Redesigning a minibinder against thioredoxin

The target is thioredoxin: MREILNRGEARESPPVDYPNQPVDLSDAEFDEFVNRHPLVVVDFWAEWCAPCRFMSPVVKELAAELAGKVVFGKLNVDLNPETAARFGIMSIPTFIVFKDGRPVDSIIGAMPKHRFKSLITQYLS

The starting binder is: QPTAEELYRRYMPRLLEAFRRRAEAYGALGDPEALSEEAREGFYRWAERSARIMTRRELEAAQ

All structures and shifts in binding described here are computed, and none has been checked by experiment.

The first variant combines p.Arg14Tyr and p.Glu38Asp. Arg14, in the binder's first helix, rests on target Met90, while Glu38, in the second, grazes target Trp48. Predicted affinity is much lower. The model cannot place this binder reliably, and neither change can be blamed individually.

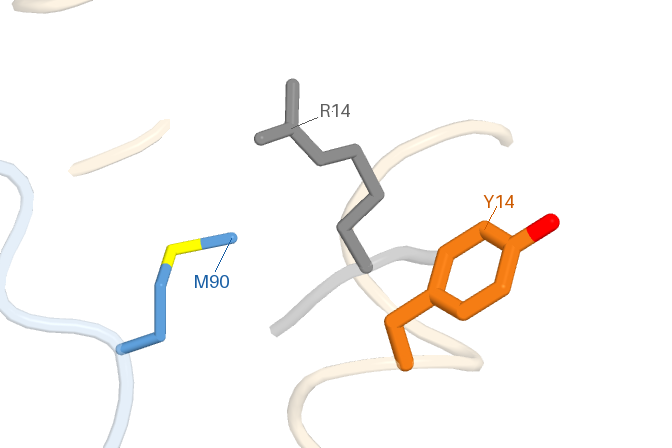
The p.Arg14Tyr change near target Met90, with the old side chain gray, the new one orange and target residues blue. Here and below, any dashes link polar atoms that lie close in one sampled model; the discussion ignores those that don't recur across predictions.

Next comes p.Ala18Ile, at a first-helix alanine lying against target Met90. It comes out behind in the prediction. Isoleucine reaches target Ser91 as well, and binder Trp46 picks up target Ile92, so the contacts do not explain the loss.

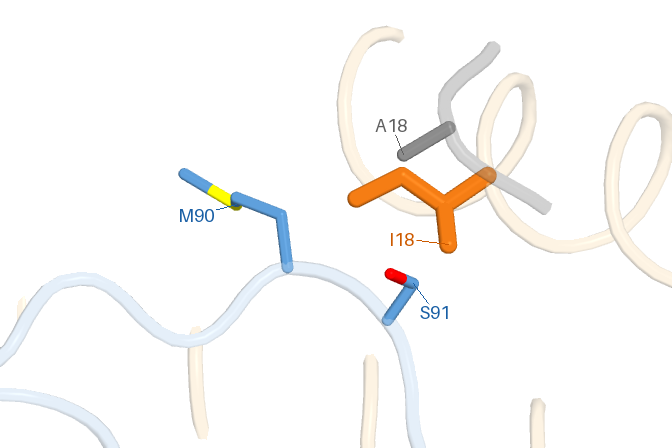
The p.Ala18Ile change beside target Met90 and Ser91.

In the second helix, p.Met54Trp replaces a methionine that covers target Ala85, Gly88 and Met90. The variant underperforms in silico. Tryptophan keeps those partners and hydrogen-bonds to the Ala85 backbone, but its rigid ring may fit less comfortably than a flexible chain.

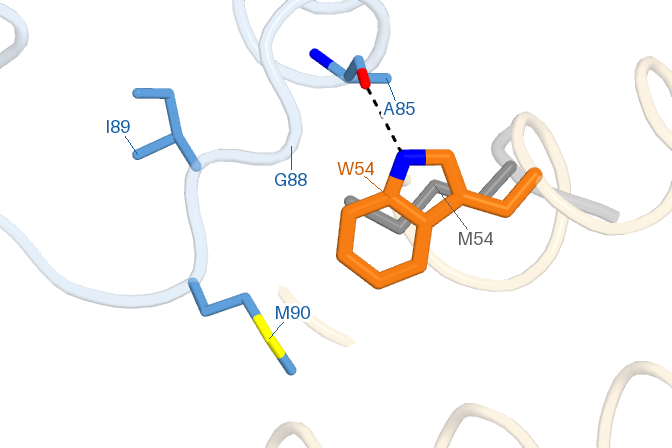
The p.Met54Trp change with target Ala85, Gly88, Ile89 and Met90.

With p.Ala18Leu, the alanine against target Met90 becomes leucine. The predicted effect is strongly negative. No dependable binding arrangement emerges, so any structural explanation is a guess.

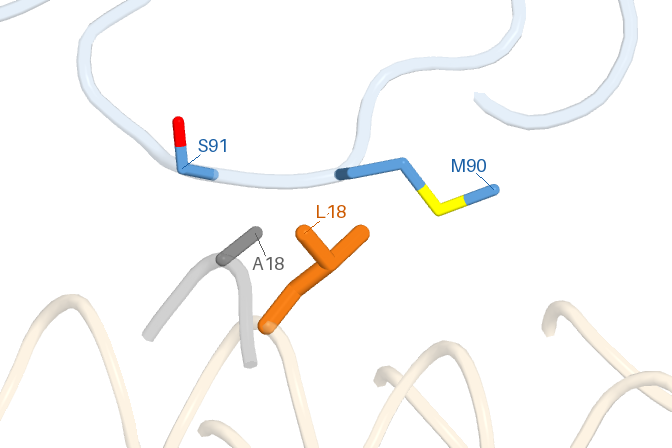
The p.Ala18Leu change near target Met90 and Ser91.

The change p.Ala18Tyr puts an aromatic ring at the same site facing target Met90. It falls far behind in the prediction. Tyrosine contacts both Met90 and Ser91 of the target, yet in this setting the larger residues tried all trail alanine, suggesting limited room.

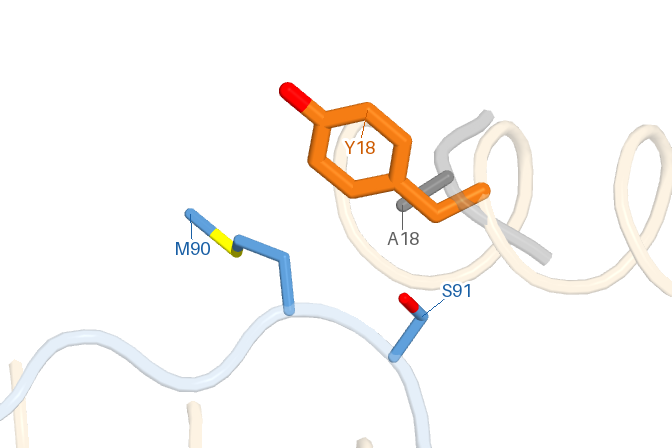
The p.Ala18Tyr change beside target Met90 and Ser91.

In the loop between the binder's helices, p.Asp31Met replaces an aspartate with no persistent target contact. Predicted affinity is higher, and this becomes the working design. Methionine settles onto Ala50, Pro51 and Phe54 of a target helix, and binder Ala34 also meets Pro51. Covering this hydrophobic patch probably outweighs losing the salt bridge from binder Arg45 to target Asp78.

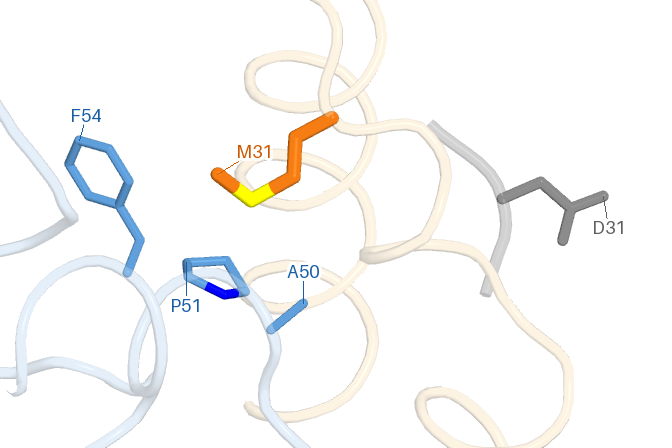
The p.Asp31Met change at target Ala50, Pro51 and Phe54, with the old binder superimposed on the new pose.

The following variant pairs p.Leu7Ile and p.Leu15Met in the first helix. Leu7 makes no lasting target contact, and Leu15 leans on target Met90. The pair outperforms the working design in silico, and both are kept. Ile7 stays off the target, Met15 retains Met90, and binder Tyr11 joins it there, while binder Trp46 gains contact with target Ser91 and Ile92. A snugger fit along this target loop is plausible, though the credit cannot be divided.

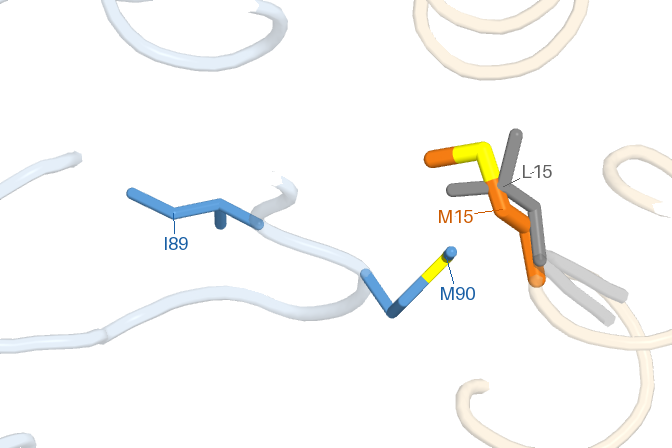
The p.Leu15Met change beside target Ile89 and Met90.

Then p.Arg22Pro replaces a first-helix arginine that now only brushes target Ile108 and Gly109. It is predicted to be damaging. Proline makes no sustained target contact and, lacking a backbone amide hydrogen, may disturb the helix.

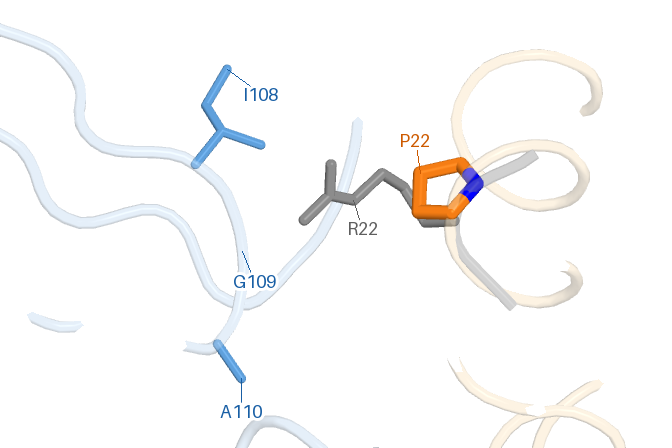
The p.Arg22Pro change near target Ile108, Gly109 and Ala110.

The change p.Ala18Ile returns on the updated binder, where Ala18 only skims target Met90 and Ser91. This time it comes out ahead in the prediction and joins the working design. Isoleucine itself still touches them lightly, but binder Arg14 now lies on Met90 and the backbone of binder Gly42 hydrogen-bonds to target Trp48, while binder Ala34 leaves target Pro51. The intervening changes may have reseated the helix enough to accommodate isoleucine.

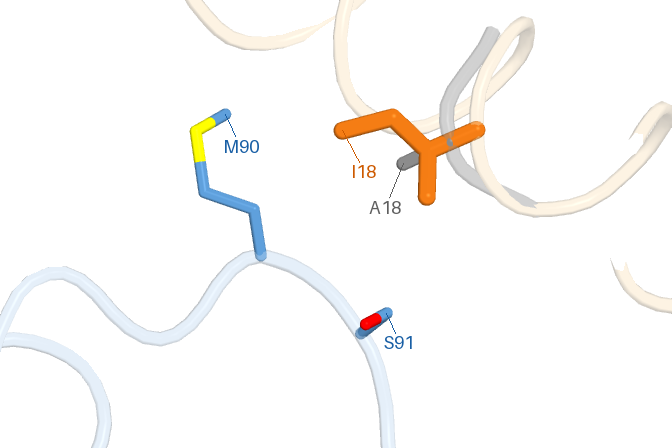
The p.Ala18Ile change in the updated binder, with target Met90 and Ser91.

Next, p.Ala28Asp accompanies p.Ser50Val. Ala28, in the first helix, has no stable target contact, and Ser50, in the second, just reaches target Ala85 and Ile89. Predicted affinity is lower. Asp28 remains off the target and Val50 presses on Ala85, while binder Met54 loses target Gly88 and the Gly42 hydrogen bond disappears. This pairing cannot separate the two effects.

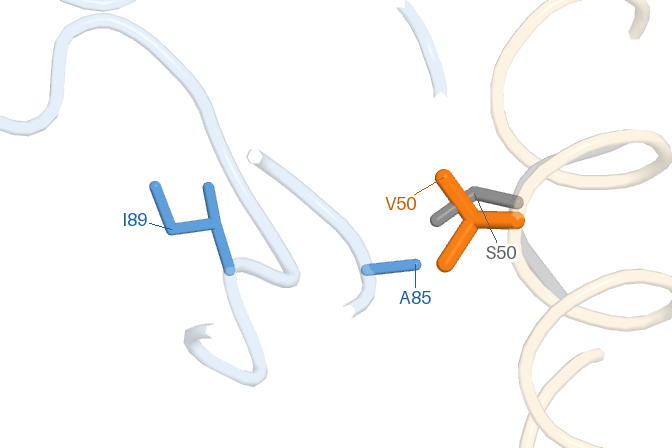
The p.Ser50Val change, from the paired variant, beside target Ala85 and Ile89.

On its own, p.Ser50Val replaces that same serine at the edge of target Ala85 and Ile89. The predicted effect is negative. Valine again meets Ala85 and the Gly42 hydrogen bond again goes, so Asp28 is not needed for a loss. A branched side chain may nudge the helix out of place.

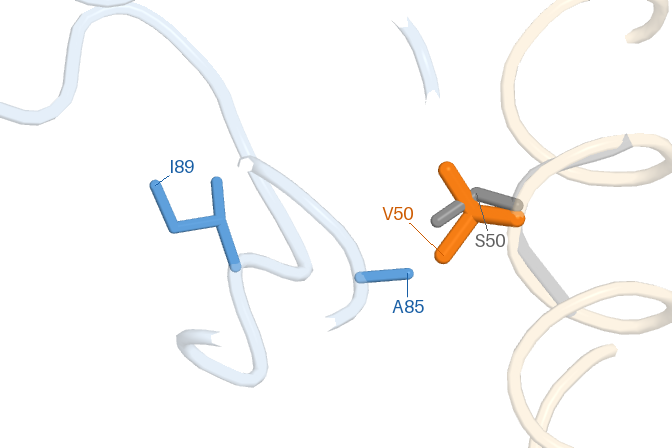
The lone p.Ser50Val change beside target Ala85 and Ile89.

Another variant couples p.Ser50Val, near target Ala85 and Ile89, with p.Phe43Ile, at a second-helix ring resting on target Trp48. It underperforms badly in silico. The complex cannot be modelled with confidence. Since the drop exceeds that for Val50 alone, losing the aromatic contact probably adds to the cost.

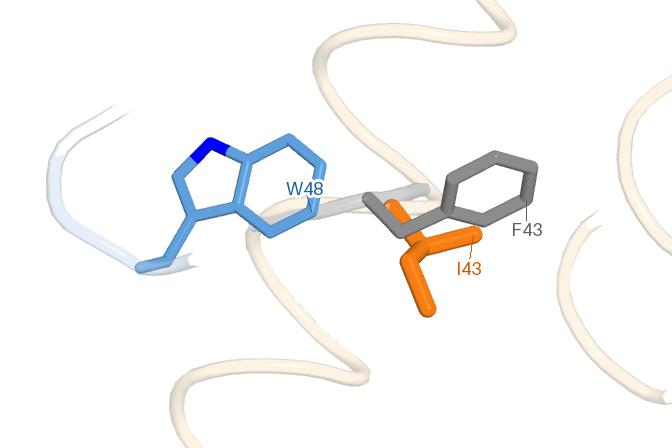
The p.Phe43Ile change near target Trp48.

The changes p.Glu33Ala and p.Arg57Glu come together. Glu33, in the binder's loop, grazes target Ala50 and Arg53. Arg57, in the second helix, forms a salt bridge with target Glu82 while lying against the like-charged target Arg86. The pair is predicted to be severely damaging. No trustworthy pose results; repulsion between Glu57 and Glu82 is a plausible cause, but Ala33 may contribute.

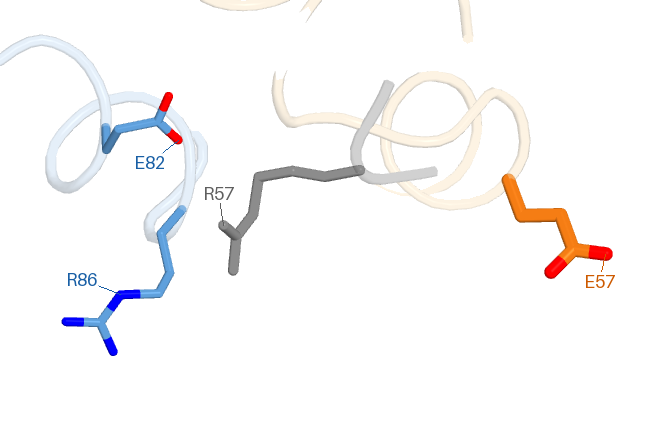
The p.Arg57Glu change near target Glu82 and Arg86, with the variant superimposed on the earlier design's pose.

Now p.Arg22Asp is combined with p.Glu38Tyr. Arg22 lightly touches target Ser91, Ile108 and Gly109, and Glu38 lies on target Trp48. Predicted affinity is about the same, and neither is adopted. Asp22 only brushes Ser91, Tyr38 keeps Trp48, and the Gly42 hydrogen bond is lost. Position 22 seems not to need positive charge, so proline's earlier cost more likely reflects backbone strain.

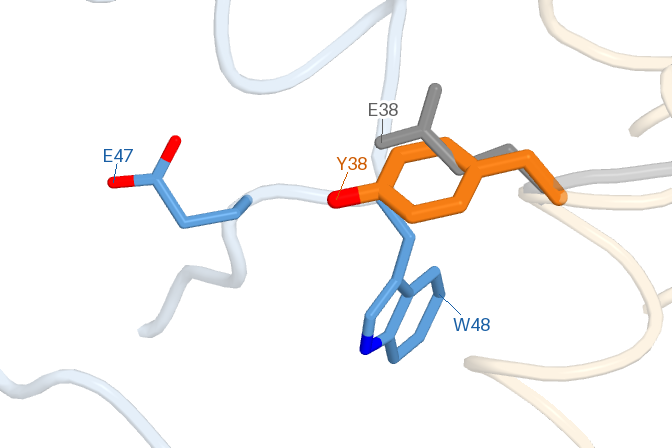
The p.Glu38Tyr change, from the paired variant, beside target Glu47 and Trp48.

In the first helix, p.Tyr26Ile replaces a tyrosine that contacts target Pro51 and Ala110 and hydrogen-bonds to the Ala110 backbone. It comes out far behind in the prediction. Isoleucine holds only Pro51, and binder Glu38 and Gly42 both let go of target Trp48. Tyrosine's reach and hydroxyl probably help to position the whole binder.

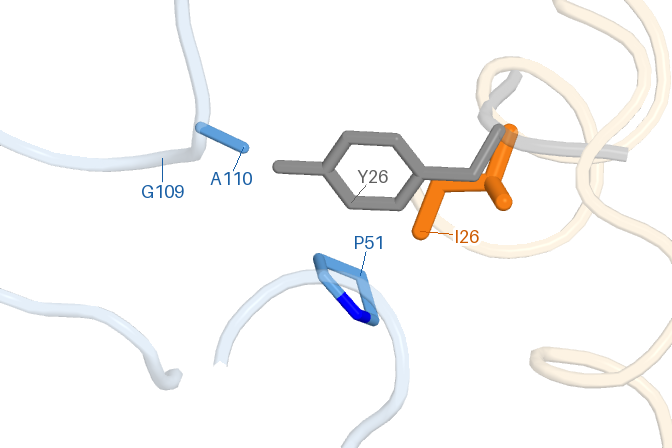
The p.Tyr26Ile change with target Pro51, Gly109 and Ala110.

Taken alone, p.Glu38Tyr exchanges the glutamate on target Trp48 for an aromatic residue. It is predicted to be tolerated, with no real gain, and the working design stands. Tyrosine makes the same contact, so a ring apparently adds little here.

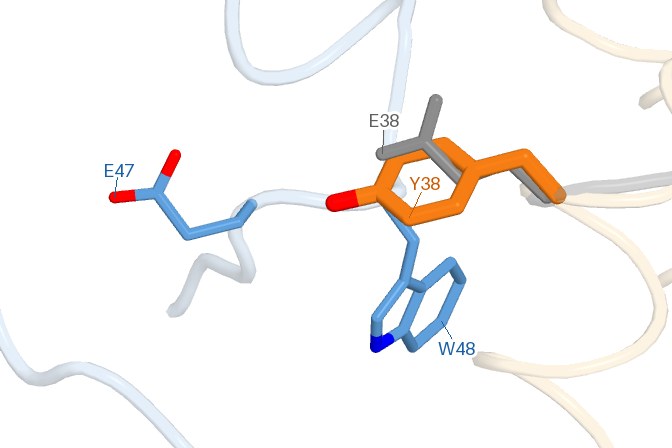
The lone p.Glu38Tyr change beside target Glu47 and Trp48.

With p.Trp46Met, the second helix exchanges a tryptophan nestled among target Trp48, Val77, Ile89, Met90, Ser91 and Ile92. Predicted affinity is far lower. Methionine loses Ile89, Met90 and Ser91, binder Met54 slips off target Ala85 and Gly88, and the Gly42 hydrogen bond goes. Binder Arg49 gains a salt bridge to target Asp78 and a hydrogen bond to the target Val77 backbone, but these apparently cannot replace the broad ring.

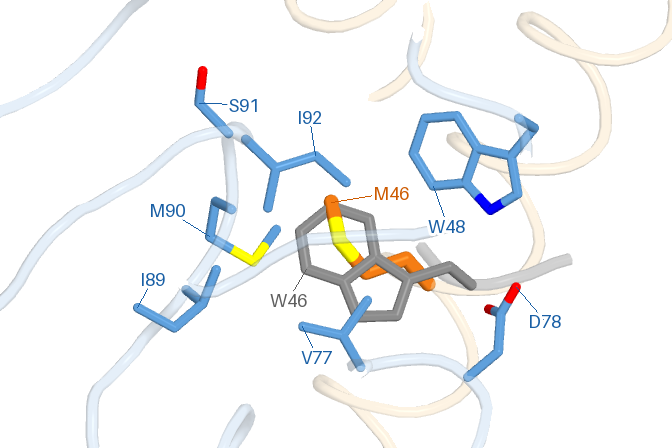
The p.Trp46Met change among target Trp48, Val77, Asp78, Ile89, Met90, Ser91 and Ile92.

The changes p.Arg14Tyr and p.Ile18Trp alter Arg14, which rests on target Met90, and Ile18, which skims target Met90 and Ser91. The predicted effect is strongly negative. Tyr14 has no consistent target contact, Trp18 only grazes Ser91, and the Gly42 hydrogen bond is absent. The rings may fit poorly beside Met90, though either change could be responsible.

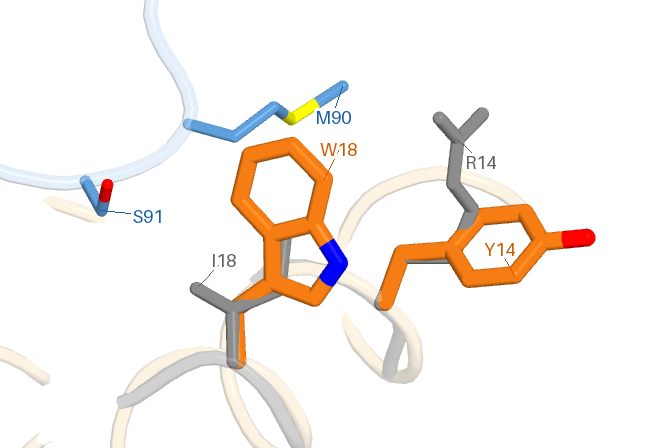
The p.Ile18Trp and p.Arg14Tyr changes near target Met90 and Ser91.

The best design carries p.Leu7Ile, p.Leu15Met, p.Ala18Ile and p.Asp31Met. It comes out far ahead of the start in the prediction, with a confidently modelled interface.

Its sequence is: QPTAEEIYRRYMPRMLEIFRRRAEAYGALGMPEALSEEAREGFYRWAERSARIMTRRELEAAQ

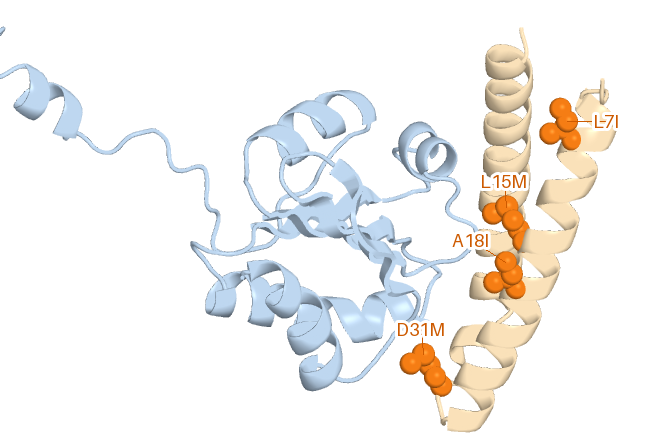
The final complex, with the target pale blue, the binder pale orange and side chains that differ from the start as orange spheres.

The predictions favor a binder anchored by large side chains: Trp46 between target Trp48 and the Ile89 to Ile92 loop, Tyr26 reaching target Pro51 and the Ala110 backbone, and probably Phe43 on target Trp48. They favor hydrophobic Met31 over aspartate beside target Ala50, Pro51 and Phe54, and an arrangement in which binder Tyr11, Arg14 and Met15 surround target Met90. Along the target helix bearing Glu82 and Ala85, the preferred model has small Ser50, hydrophobic Ile53 and flexible Met54, with Arg56 and Arg57 pairing with Glu82.

On the binder, position 38 accepts glutamate or tyrosine, and isoleucine at 18 helps only in the later background. The predictions argue against proline at 22, valine at 50, tryptophan at 54 and shrinking the aromatic anchors. Aromatic residues at 14 or 18 and charge reversal at 57 also look unfavorable, although apart from Tyr18 that evidence comes from paired changes.